# Substitutions in a nanobody against TonB

The nanobody covers a patch of TonB made of a short strand, the end of a helix and neighbouring loops, where aromatic and aliphatic side chains lie beside charged groups and exposed backbone. In Gammaproteobacteria, the source of this target, TonB relays energy to outer-membrane transporters.

Target sequence: MKICLLTLVLLSGGVFATDSENCDSGFPISAARQGIEGFVQLGFDISTEGKPVNIKVIKSEPEGVFDAPAICALSKWQYKPKIVNGVAVTETGVKVQLDWDLE

Starting nanobody sequence: QLQLVESGGGLVQPGGSLRLSCEASGFTSSIKSDAWYRQAPGKQRELVAFILSGGAKNYADSVKGRFTISRDNAKNTVYLQMNSLRPEDTAIYYCAKSDGEYAQDYPPYWGKGTPVTVSS

This is the structural model for those sequences.
Amino acid sequence: MKICLLTLVLLSGGVFATDSENCDSGFPISAARQGIEGFVQLGFDISTEGKPVNIKVIKSEPEGVFDAPAICALSKWQYKPKIVNGVAVTETGVKVQLDWDLE
Amino acid sequence: QLQLVESGGGLVQPGGSLRLSCEASGFTSSIKSDAWYRQAPGKQRELVAFILSGGAKNYADSVKGRFTISRDNAKNTVYLQMNSLRPEDTAIYYCAKSDGEYAQDYPPYWGKGTPVTVSS
């Protein structure tokens, strides 16, 4: 009951995980220090408002290193909605690859 | 006034290389992404590559492995290194900048373009 659950809910009532403005889409510092490069392939849908939704990782190398910044980067994108006969529709099964290289 | 100026285009033979540059001036803040587009005669403009503020990059399938986008923030300059050029790469190349984290069909800022001709 003291279920810090209520407290945890209030703390996590942060929509921190869902707020794209607060996530970090940069090259992970530890990866940059180690000279690690890689990529993430993402699958997603584009909502009728042009927003990426249902974002998932199809493949990443190295596994787990760039996933979070890739999801963060994509979550901030704005697409032009797909129009069919003058009506915006959800576009499903969209894929993109994001590469991280050191220059 | 915001300006984007492309340079480095020209005539090159198949298999050759070019390095395009896009120098930006007049920006005060808030540019989040850079892109290269191209338009061949009689064709629609197409995305070639983009780079996001966090460094993530994307390439069109037709150029993947041959072209590399890069950015030098200290010089406000974006580059497109084009290797193994083919006649199909002949186009006017445009740089574009957006104040969002993404490349879109309609970035608000465009350069005037630099022509590239790949021909023997």
């Amino acid at each position: 009951m003291k279920i810090c659950l209520l407290t945890l809910v209030l703390l996590s009532g942060g929509v921190f995980a869902t707020d794209s403005e607060n996530c970090d889409s940069g090259f992970p510092i530890s990866a940059a220090r180690q000279g690690i490069e890689g990529f993430v392939q993402l699958g997603f849908d584009i909502s009728t408002e042009g927003k990426p939704v249902n974002i998932k990782v199809i493949k990443s190398e190295p596994e787990g290193v760039f996933d979070a910044p890739a999801i963060c980067a994509l979550s901030k994108w704005q697409y032009k909605p797909k129009i069919v006969n003058g009506v915006a529709v959800t576009e499903t099964g969209v894929k993109v690859q994001l590469d991280w290289d050191l220059e | 006034q915001l300006q984007l100026v492309e340079s480095g285009g020209g005539l090159v033979q198949p298999g050759g290389s070019l390095r395009l540059s896009c120098e930006a001036s007049g920006f005060t803040s808030s540019i989040k992404s850079d892109a290269w587009y191209r338009q061949a005669p009689g064709k629609q403009r197409e995305l070639v590559a983009f780079i996001l503020s966090g460094g993530a990059k994307n390439y069109a399938d037709s150029v993947k492995g041959r072209f590399t986008i890069s950015r030098d923030n200290a010089k406000n300059t974006v580059y497109l290194q084009m290797n193994s050029l083919r006649p199909e790469d002949t186009a006017i190349y445009y740089c574009a900048k957006s104040d969002g984290e993404y490349a879109q069909d309609y970035p608000p800022y465009w350069g005037k373009g630099t022509p590239v001709t790949v021909s023997s």

All structures and outcomes here are computed predictions, plausible but untested by experiment. Residues are numbered sequentially along each chain, without an antibody numbering scheme.

At the start, the binder's CDR2 loop meets target Phe27, Trp77 and the stretch from Gln97 to Glu103, while CDR3 lies along target Trp77 to Tyr79. Each step is compared with the parent sequence, the best design up to that point.

## Step 1: Glycine 55 to lysine

Changing glycine 55 to lysine in CDR2 is predicted to be severely damaging. Glycine only grazes target Asp99. Lysine rests against target Phe27, but the backbone hydrogen bond between binder Gly54 and that residue disappears. Glycine allows backbone angles that other residues resist, so the loop may need it here. The parent sequence stays.

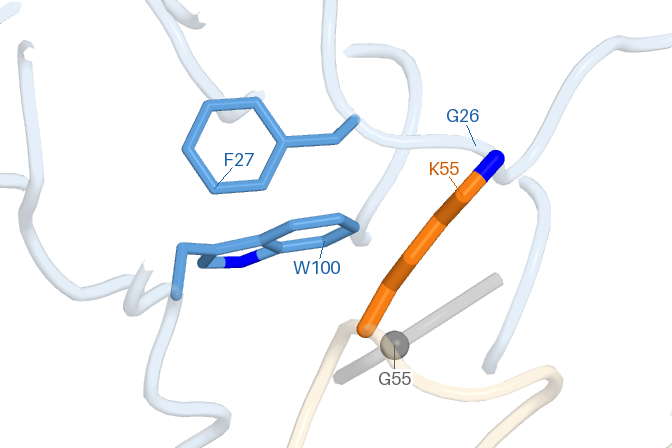
Glycine 55 to lysine, with the old residue in gray, the new one in orange, and target Gly26, Phe27 and Trp100 in blue. Throughout, dashed lines are the polar contacts of just the one model drawn; the description keeps to bonds found in a majority of the models.

## Step 2: Alanine 56 to isoleucine

With alanine 56 to isoleucine in CDR2, the modelled interaction gets much weaker. Either side chain sits against target Leu98 and Trp100, but in the variant binder Phe50 loses target Leu98, and binder Gly54 loses its backbone bond to target Phe27. The branched isoleucine probably crowds a snug site and displaces its neighbours. Alanine is kept.

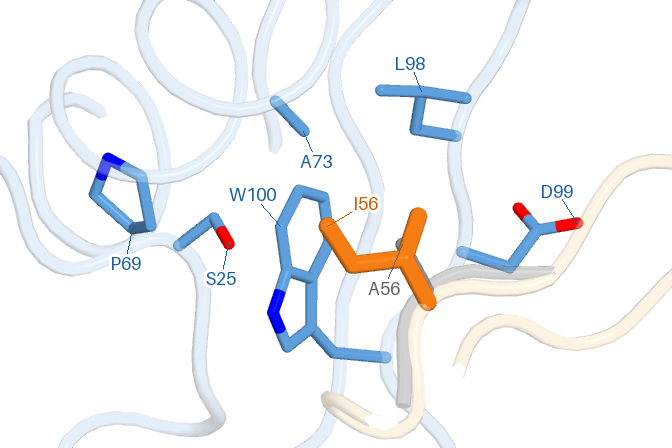
Alanine 56 to isoleucine, near target Leu98, Asp99 and Trp100.

## Step 3: Lysine 57 to threonine

The CDR2 substitution lysine 57 to threonine is predicted to be damaging. Lysine lies against target Asp101 and forms salt bridges with it and with target Glu103. Threonine preserves only the backbone hydrogen bond to target Asp99. A short, neutral side chain cannot pair with the acidic groups, which likely explains the cost, and lysine remains.

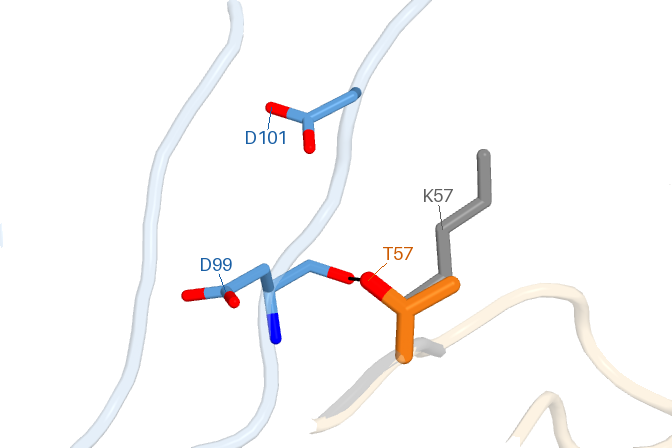
Lysine 57 to threonine beside target Asp99 and Asp101, with the old binder laid onto the new pose.

## Step 4: Tyrosine 102 to isoleucine

In CDR3, tyrosine 102 to isoleucine is predicted to be tolerated, with little change either way. Tyrosine leans on target Trp77 and Gln78, whereas isoleucine hardly reaches Trp77. The ring's contacts therefore seem to add little in this version of the loop. With no gain, the parent sequence keeps tyrosine.

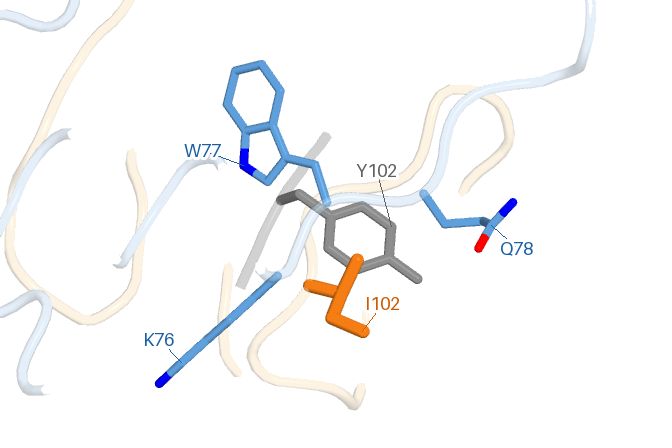
Tyrosine 102 to isoleucine beside target Lys76, Trp77 and Gln78, with the old binder superimposed on the new pose.

## Step 5: Phenylalanine 50 to leucine

Changing phenylalanine 50 to leucine in CDR2 makes the modelled interaction stronger. Leucine holds on to target Trp77 and gives up phenylalanine's contact with target Leu98. Binder Asn58 now reaches Trp77 while binder Tyr102 leaves it, and binder Ala103 meets target Tyr79. A smaller hydrophobic side chain may let the loops settle better around the tryptophan. Leu50 enters the parent sequence.

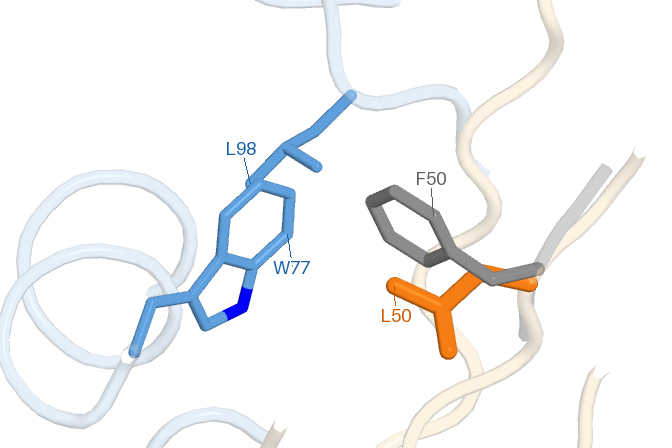
Phenylalanine 50 to leucine, with target Trp77 and Leu98.

## Step 6: Leucine 50 to phenylalanine, asparagine 58 to aspartate, tyrosine 106 to isoleucine

Together, leucine 50 to phenylalanine and asparagine 58 to aspartate in CDR2, with tyrosine 106 to isoleucine in CDR3, are predicted to be highly damaging. In the parent sequence, Leu50 and Asn58 touch target Trp77, and Asn58 hydrogen-bonds to the backbone of target Gln97. Binder Tyr106 covers target Gln78, Tyr79 and Lys80 and bonds to the Tyr79 backbone.

The variant cannot be placed reliably on the target and is dropped. Aspartate lacks asparagine's amide donor and isoleucine lacks tyrosine's ring and hydroxyl, but the loss cannot be assigned to any single substitution.

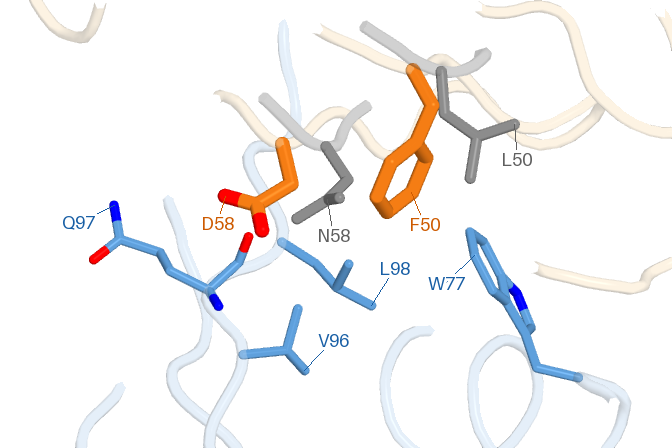
Asparagine 58 to aspartate and leucine 50 to phenylalanine, with target Trp77, Val96, Gln97 and Leu98.

## Step 7: Aspartate 105 to glycine

Aspartate 105 to glycine, in CDR3, is predicted to be advantageous. Aspartate only brushes target Lys80, and glycine makes no lasting contact. Nearby, binder Tyr102 and Gln104 gain backbone-to-backbone hydrogen bonds with target Gln78, and Tyr102 returns to target Trp77, although binder Ala103 leaves target Tyr79. Added flexibility may help CDR3 align with the target backbone. Gly105 is carried forward.

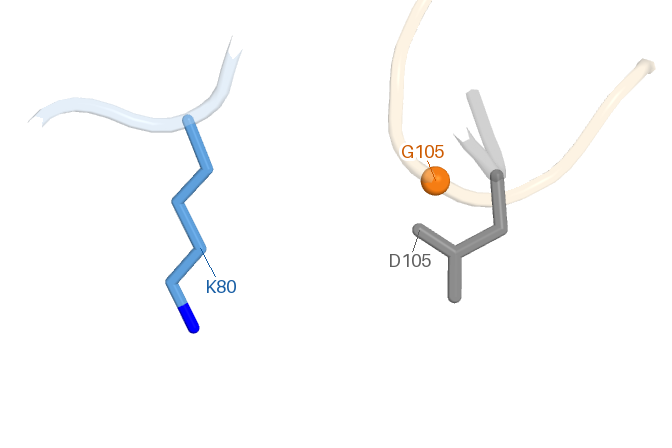
Aspartate 105 to glycine, with target Lys80.

## Step 8: Glutamate 101 to aspartate, glycine 105 to aspartate, proline 107 to glycine

When CDR3 takes glutamate 101 to aspartate, glycine 105 to aspartate and proline 107 to glycine, the modelled interaction gets stronger. Binder Glu101 rests on target Lys76, whereas the shorter aspartate lies against target Trp77 and pairs its backbone with that of target Gln78. Binder positions 105 and 107 make no steady contact before or after.

Binder Ala103 gains a backbone bond to target Gln78, while binder Tyr102 trades its own bond and its Trp77 contact for packing against Gln78. In CDR2, Leu52 gains target Leu98 and Gly54 loses its bond to target Phe27. CDR3 appears to reseat itself, though no substitution can be credited alone. All three enter the parent sequence, undoing step 7.

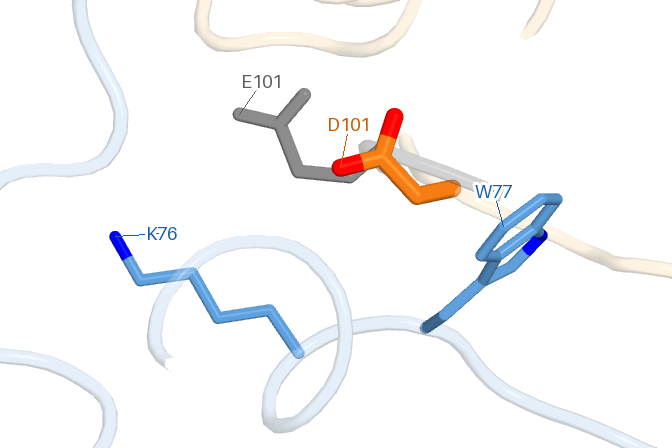
Binder glutamate 101 to aspartate, with target Lys76 and Trp77.

## Step 9: Leucine 52 to methionine, glycine 54 to lysine, asparagine 58 to arginine

Combining leucine 52 to methionine, glycine 54 to lysine and asparagine 58 to arginine in CDR2 leaves the modelled interaction far weaker. Methionine keeps target Trp77 but exchanges target Leu98 for Ala73 in the helix. Lysine, like glycine, only skims target Ser25 to Phe27. Arginine touches target Trp77 and Val96 but lacks asparagine's bond to the Gln97 backbone, and binder Asp101 gains target Lys76.

Losing the original strand contacts could be responsible, but the individual effects cannot be separated. None of these substitutions is retained.

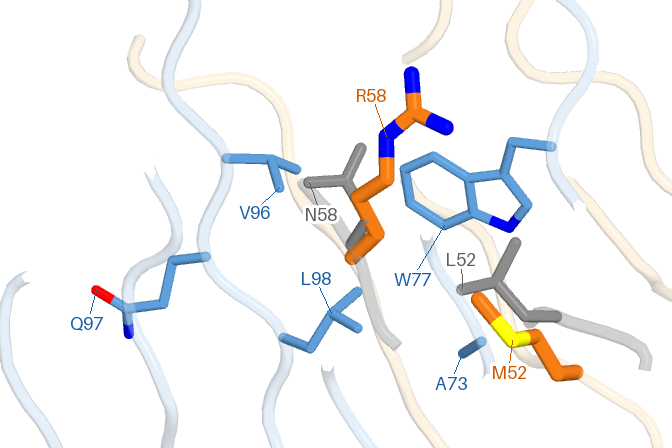
Asparagine 58 to arginine and leucine 52 to methionine, with target Ala73, Trp77 and Val96 to Leu98.

## Step 10: Asparagine 58 to threonine

On its own, asparagine 58 to threonine is predicted to be damaging. Threonine keeps the contact with target Trp77 and the hydrogen bond to the target Gln97 backbone, and binder Asp105 even gains target Lys80. The contacts do not explain this result. Asparagine stays.

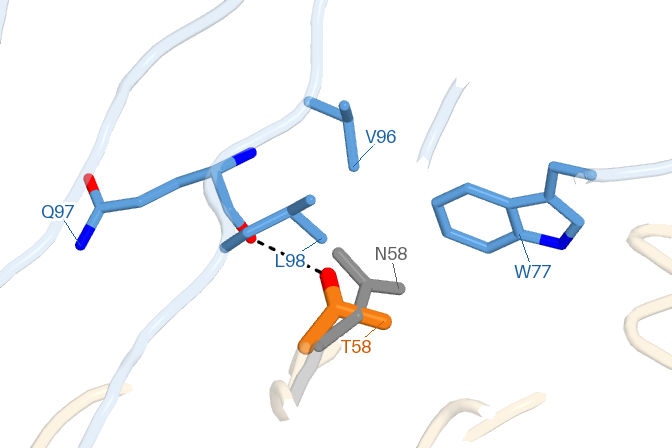
Asparagine 58 to threonine, with target Trp77, Val96, Gln97 and Leu98.

## Step 11: Lysine 57 to tyrosine

After lysine 57 to tyrosine, the modelled interaction is much weaker. No dependable pose emerges, so tyrosine's contacts are unknown. Its uncharged ring cannot reproduce lysine's salt bridges to target Asp101 and Glu103, which suggests the same need for charge as step 3. The parent sequence is unchanged.

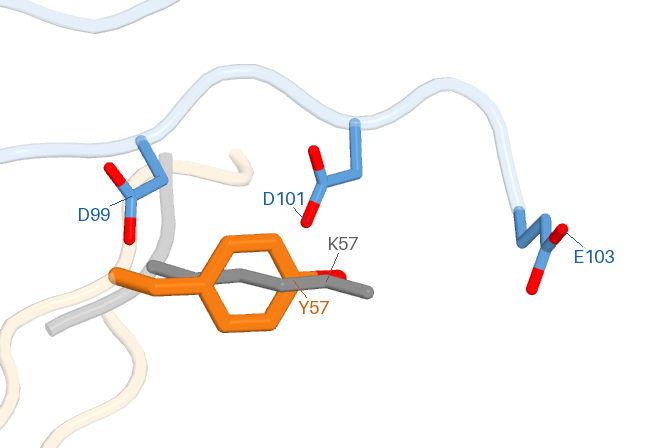
Lysine 57 to tyrosine, with target Asp99, Asp101 and Glu103.

## Step 12: Glutamine 104 to valine

Glutamine 104 to valine in CDR3 is predicted to be very damaging. Either residue lies against target Lys80, but only glutamine hydrogen-bonds to its backbone. Valine's short, nonpolar side chain cannot make that bond, the likely source of the loss. Glutamine is retained.

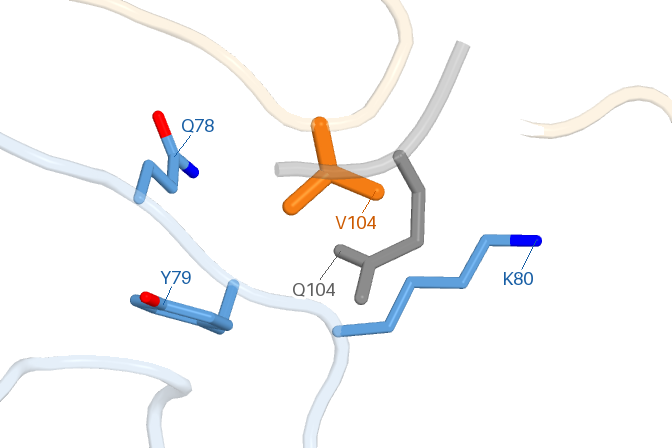
Glutamine 104 to valine, with target Gln78, Tyr79 and Lys80.

## Step 13: Leucine 50 to aspartate

Changing leucine 50 to aspartate sharply weakens the modelled interaction. Leucine sits against target Trp77, while the variant has no trustworthy placement. Leucine and phenylalanine each offer the tryptophan a nonpolar surface, whereas a carboxylate would probably be costly to shield from water there. Leu50 remains.

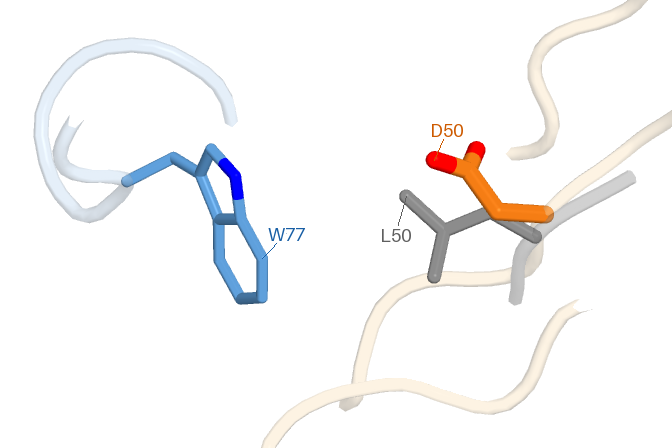
Leucine 50 to aspartate, with target Trp77.

## Step 14: Lysine 57 to threonine

Repeated in the current parent sequence, lysine 57 to threonine is predicted to be severely damaging. Again the backbone bond to target Asp99 survives and the salt bridges vanish. This time binder Leu52 also loses target Leu98, and the binder's Asp101 loses its hold on target Trp77 and Gln78, although binder Gln104 gains contact with Gln78. This spread into both loops may explain why the cost exceeds that of step 3. Lysine is kept.

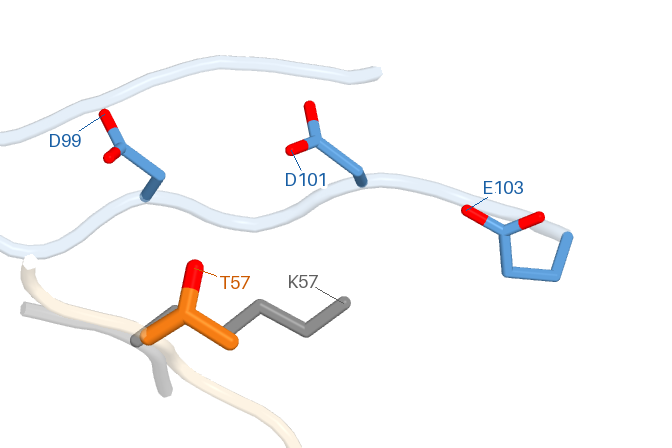
Lysine 57 to threonine, with target Asp99, Asp101 and Glu103.

## Step 15: Alanine 56 to glycine, lysine 57 to leucine, tyrosine 102 to arginine

With alanine 56 to glycine, lysine 57 to leucine and tyrosine 102 to arginine, the modelled interaction gets far weaker. In the parent sequence these residues meet target Trp100, the acidic patch and Gln78, respectively. The variant's pose is too uncertain to read. Losing the lysine's charge is a reasonable suspect given earlier steps, but the other substitutions may contribute. The set is discarded.

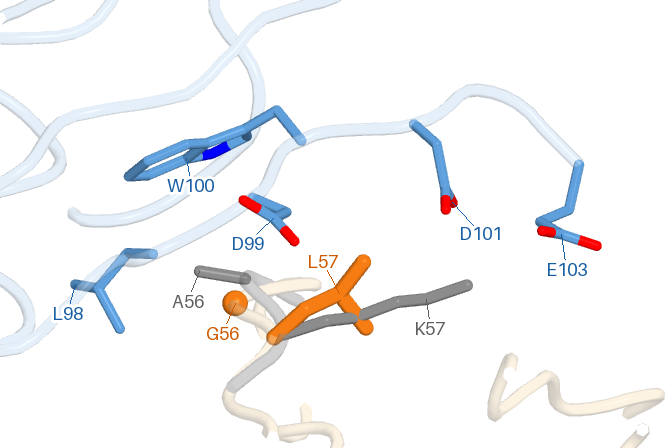
Lysine 57 to leucine and alanine 56 to glycine beside target Leu98 to Asp101 and Glu103, with the variant laid onto the earlier design's pose.

## Step 16: Tyrosine 102 to threonine

Tyrosine 102 to threonine is predicted to be strongly damaging. Threonine replaces the ring's packing against target Gln78 with a hydrogen bond to its backbone. Meanwhile binder Asp101 loses target Trp77 and binder Ala103 loses its bond to Gln78, though binder Ala56 gains target Leu98.

Since isoleucine is tolerated in step 4, the position may need nonpolar bulk, or the altered CDR3 may depend more on tyrosine than the starting loop does. Tyrosine stays.

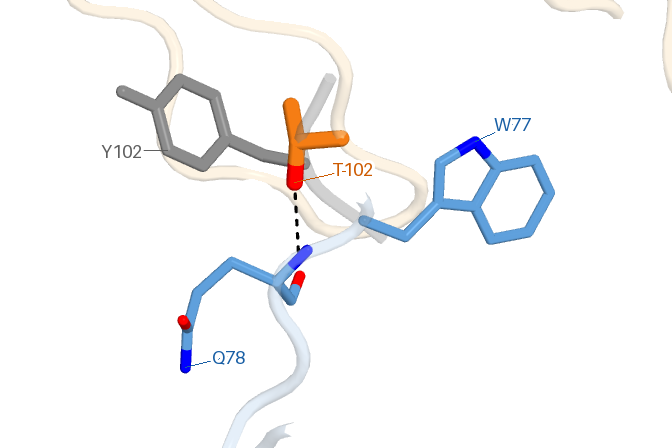
Tyrosine 102 to threonine, with target Trp77 and Gln78.

## The resulting design

The best design in the series comes from step 8. It differs from the start by phenylalanine 50 to leucine, glutamate 101 to aspartate and proline 107 to glycine. Its modelled interaction is much stronger than that of the start, and its interface is predicted with confidence.

Final sequence: QLQLVESGGGLVQPGGSLRLSCEASGFTSSIKSDAWYRQAPGKQRELVALILSGGAKNYADSVKGRFTISRDNAKNTVYLQMNSLRPEDTAIYYCAKSDGDYAQDYGPYWGKGTPVTVSS

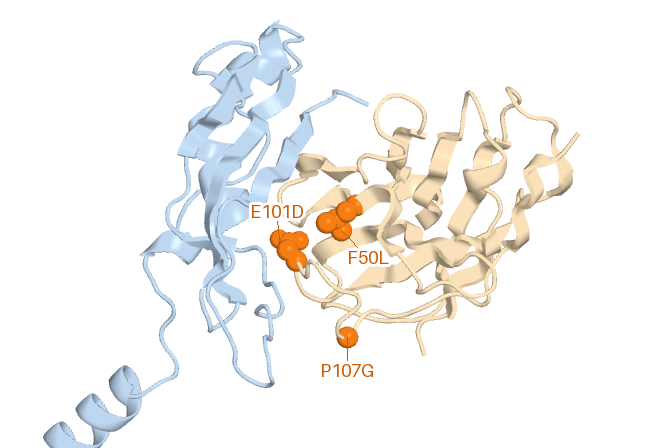
The whole final complex, with the target in pale blue, the binder in pale orange and the side chains that differ from the start as orange spheres.

## What TonB wants from a binder

In CDR2, the predictions favor moderate hydrophobic bulk around target Trp77 and Leu98, supplied by binder Leu50 and Leu52, and a small Ala56 against target Trp100. They favor a positive Lys57 facing target Asp101 and Glu103, Asn58 bonding to the target Gln97 backbone, and glycine at position 55.

In CDR3, they favor a loop that follows the target backbone, with binder Asp101 and Ala103 pairing with target Gln78, Tyr102 resting against it, and the polar Gln104 reaching target Lys80. Positions with little direct contact can still matter, apparently by shaping this loop.

The predictions argue against a negative charge at binder position 50, large side chains at 55 or 56, a neutral residue at 57, threonine at 58 or 102, and a side chain at 104 that cannot hydrogen-bond.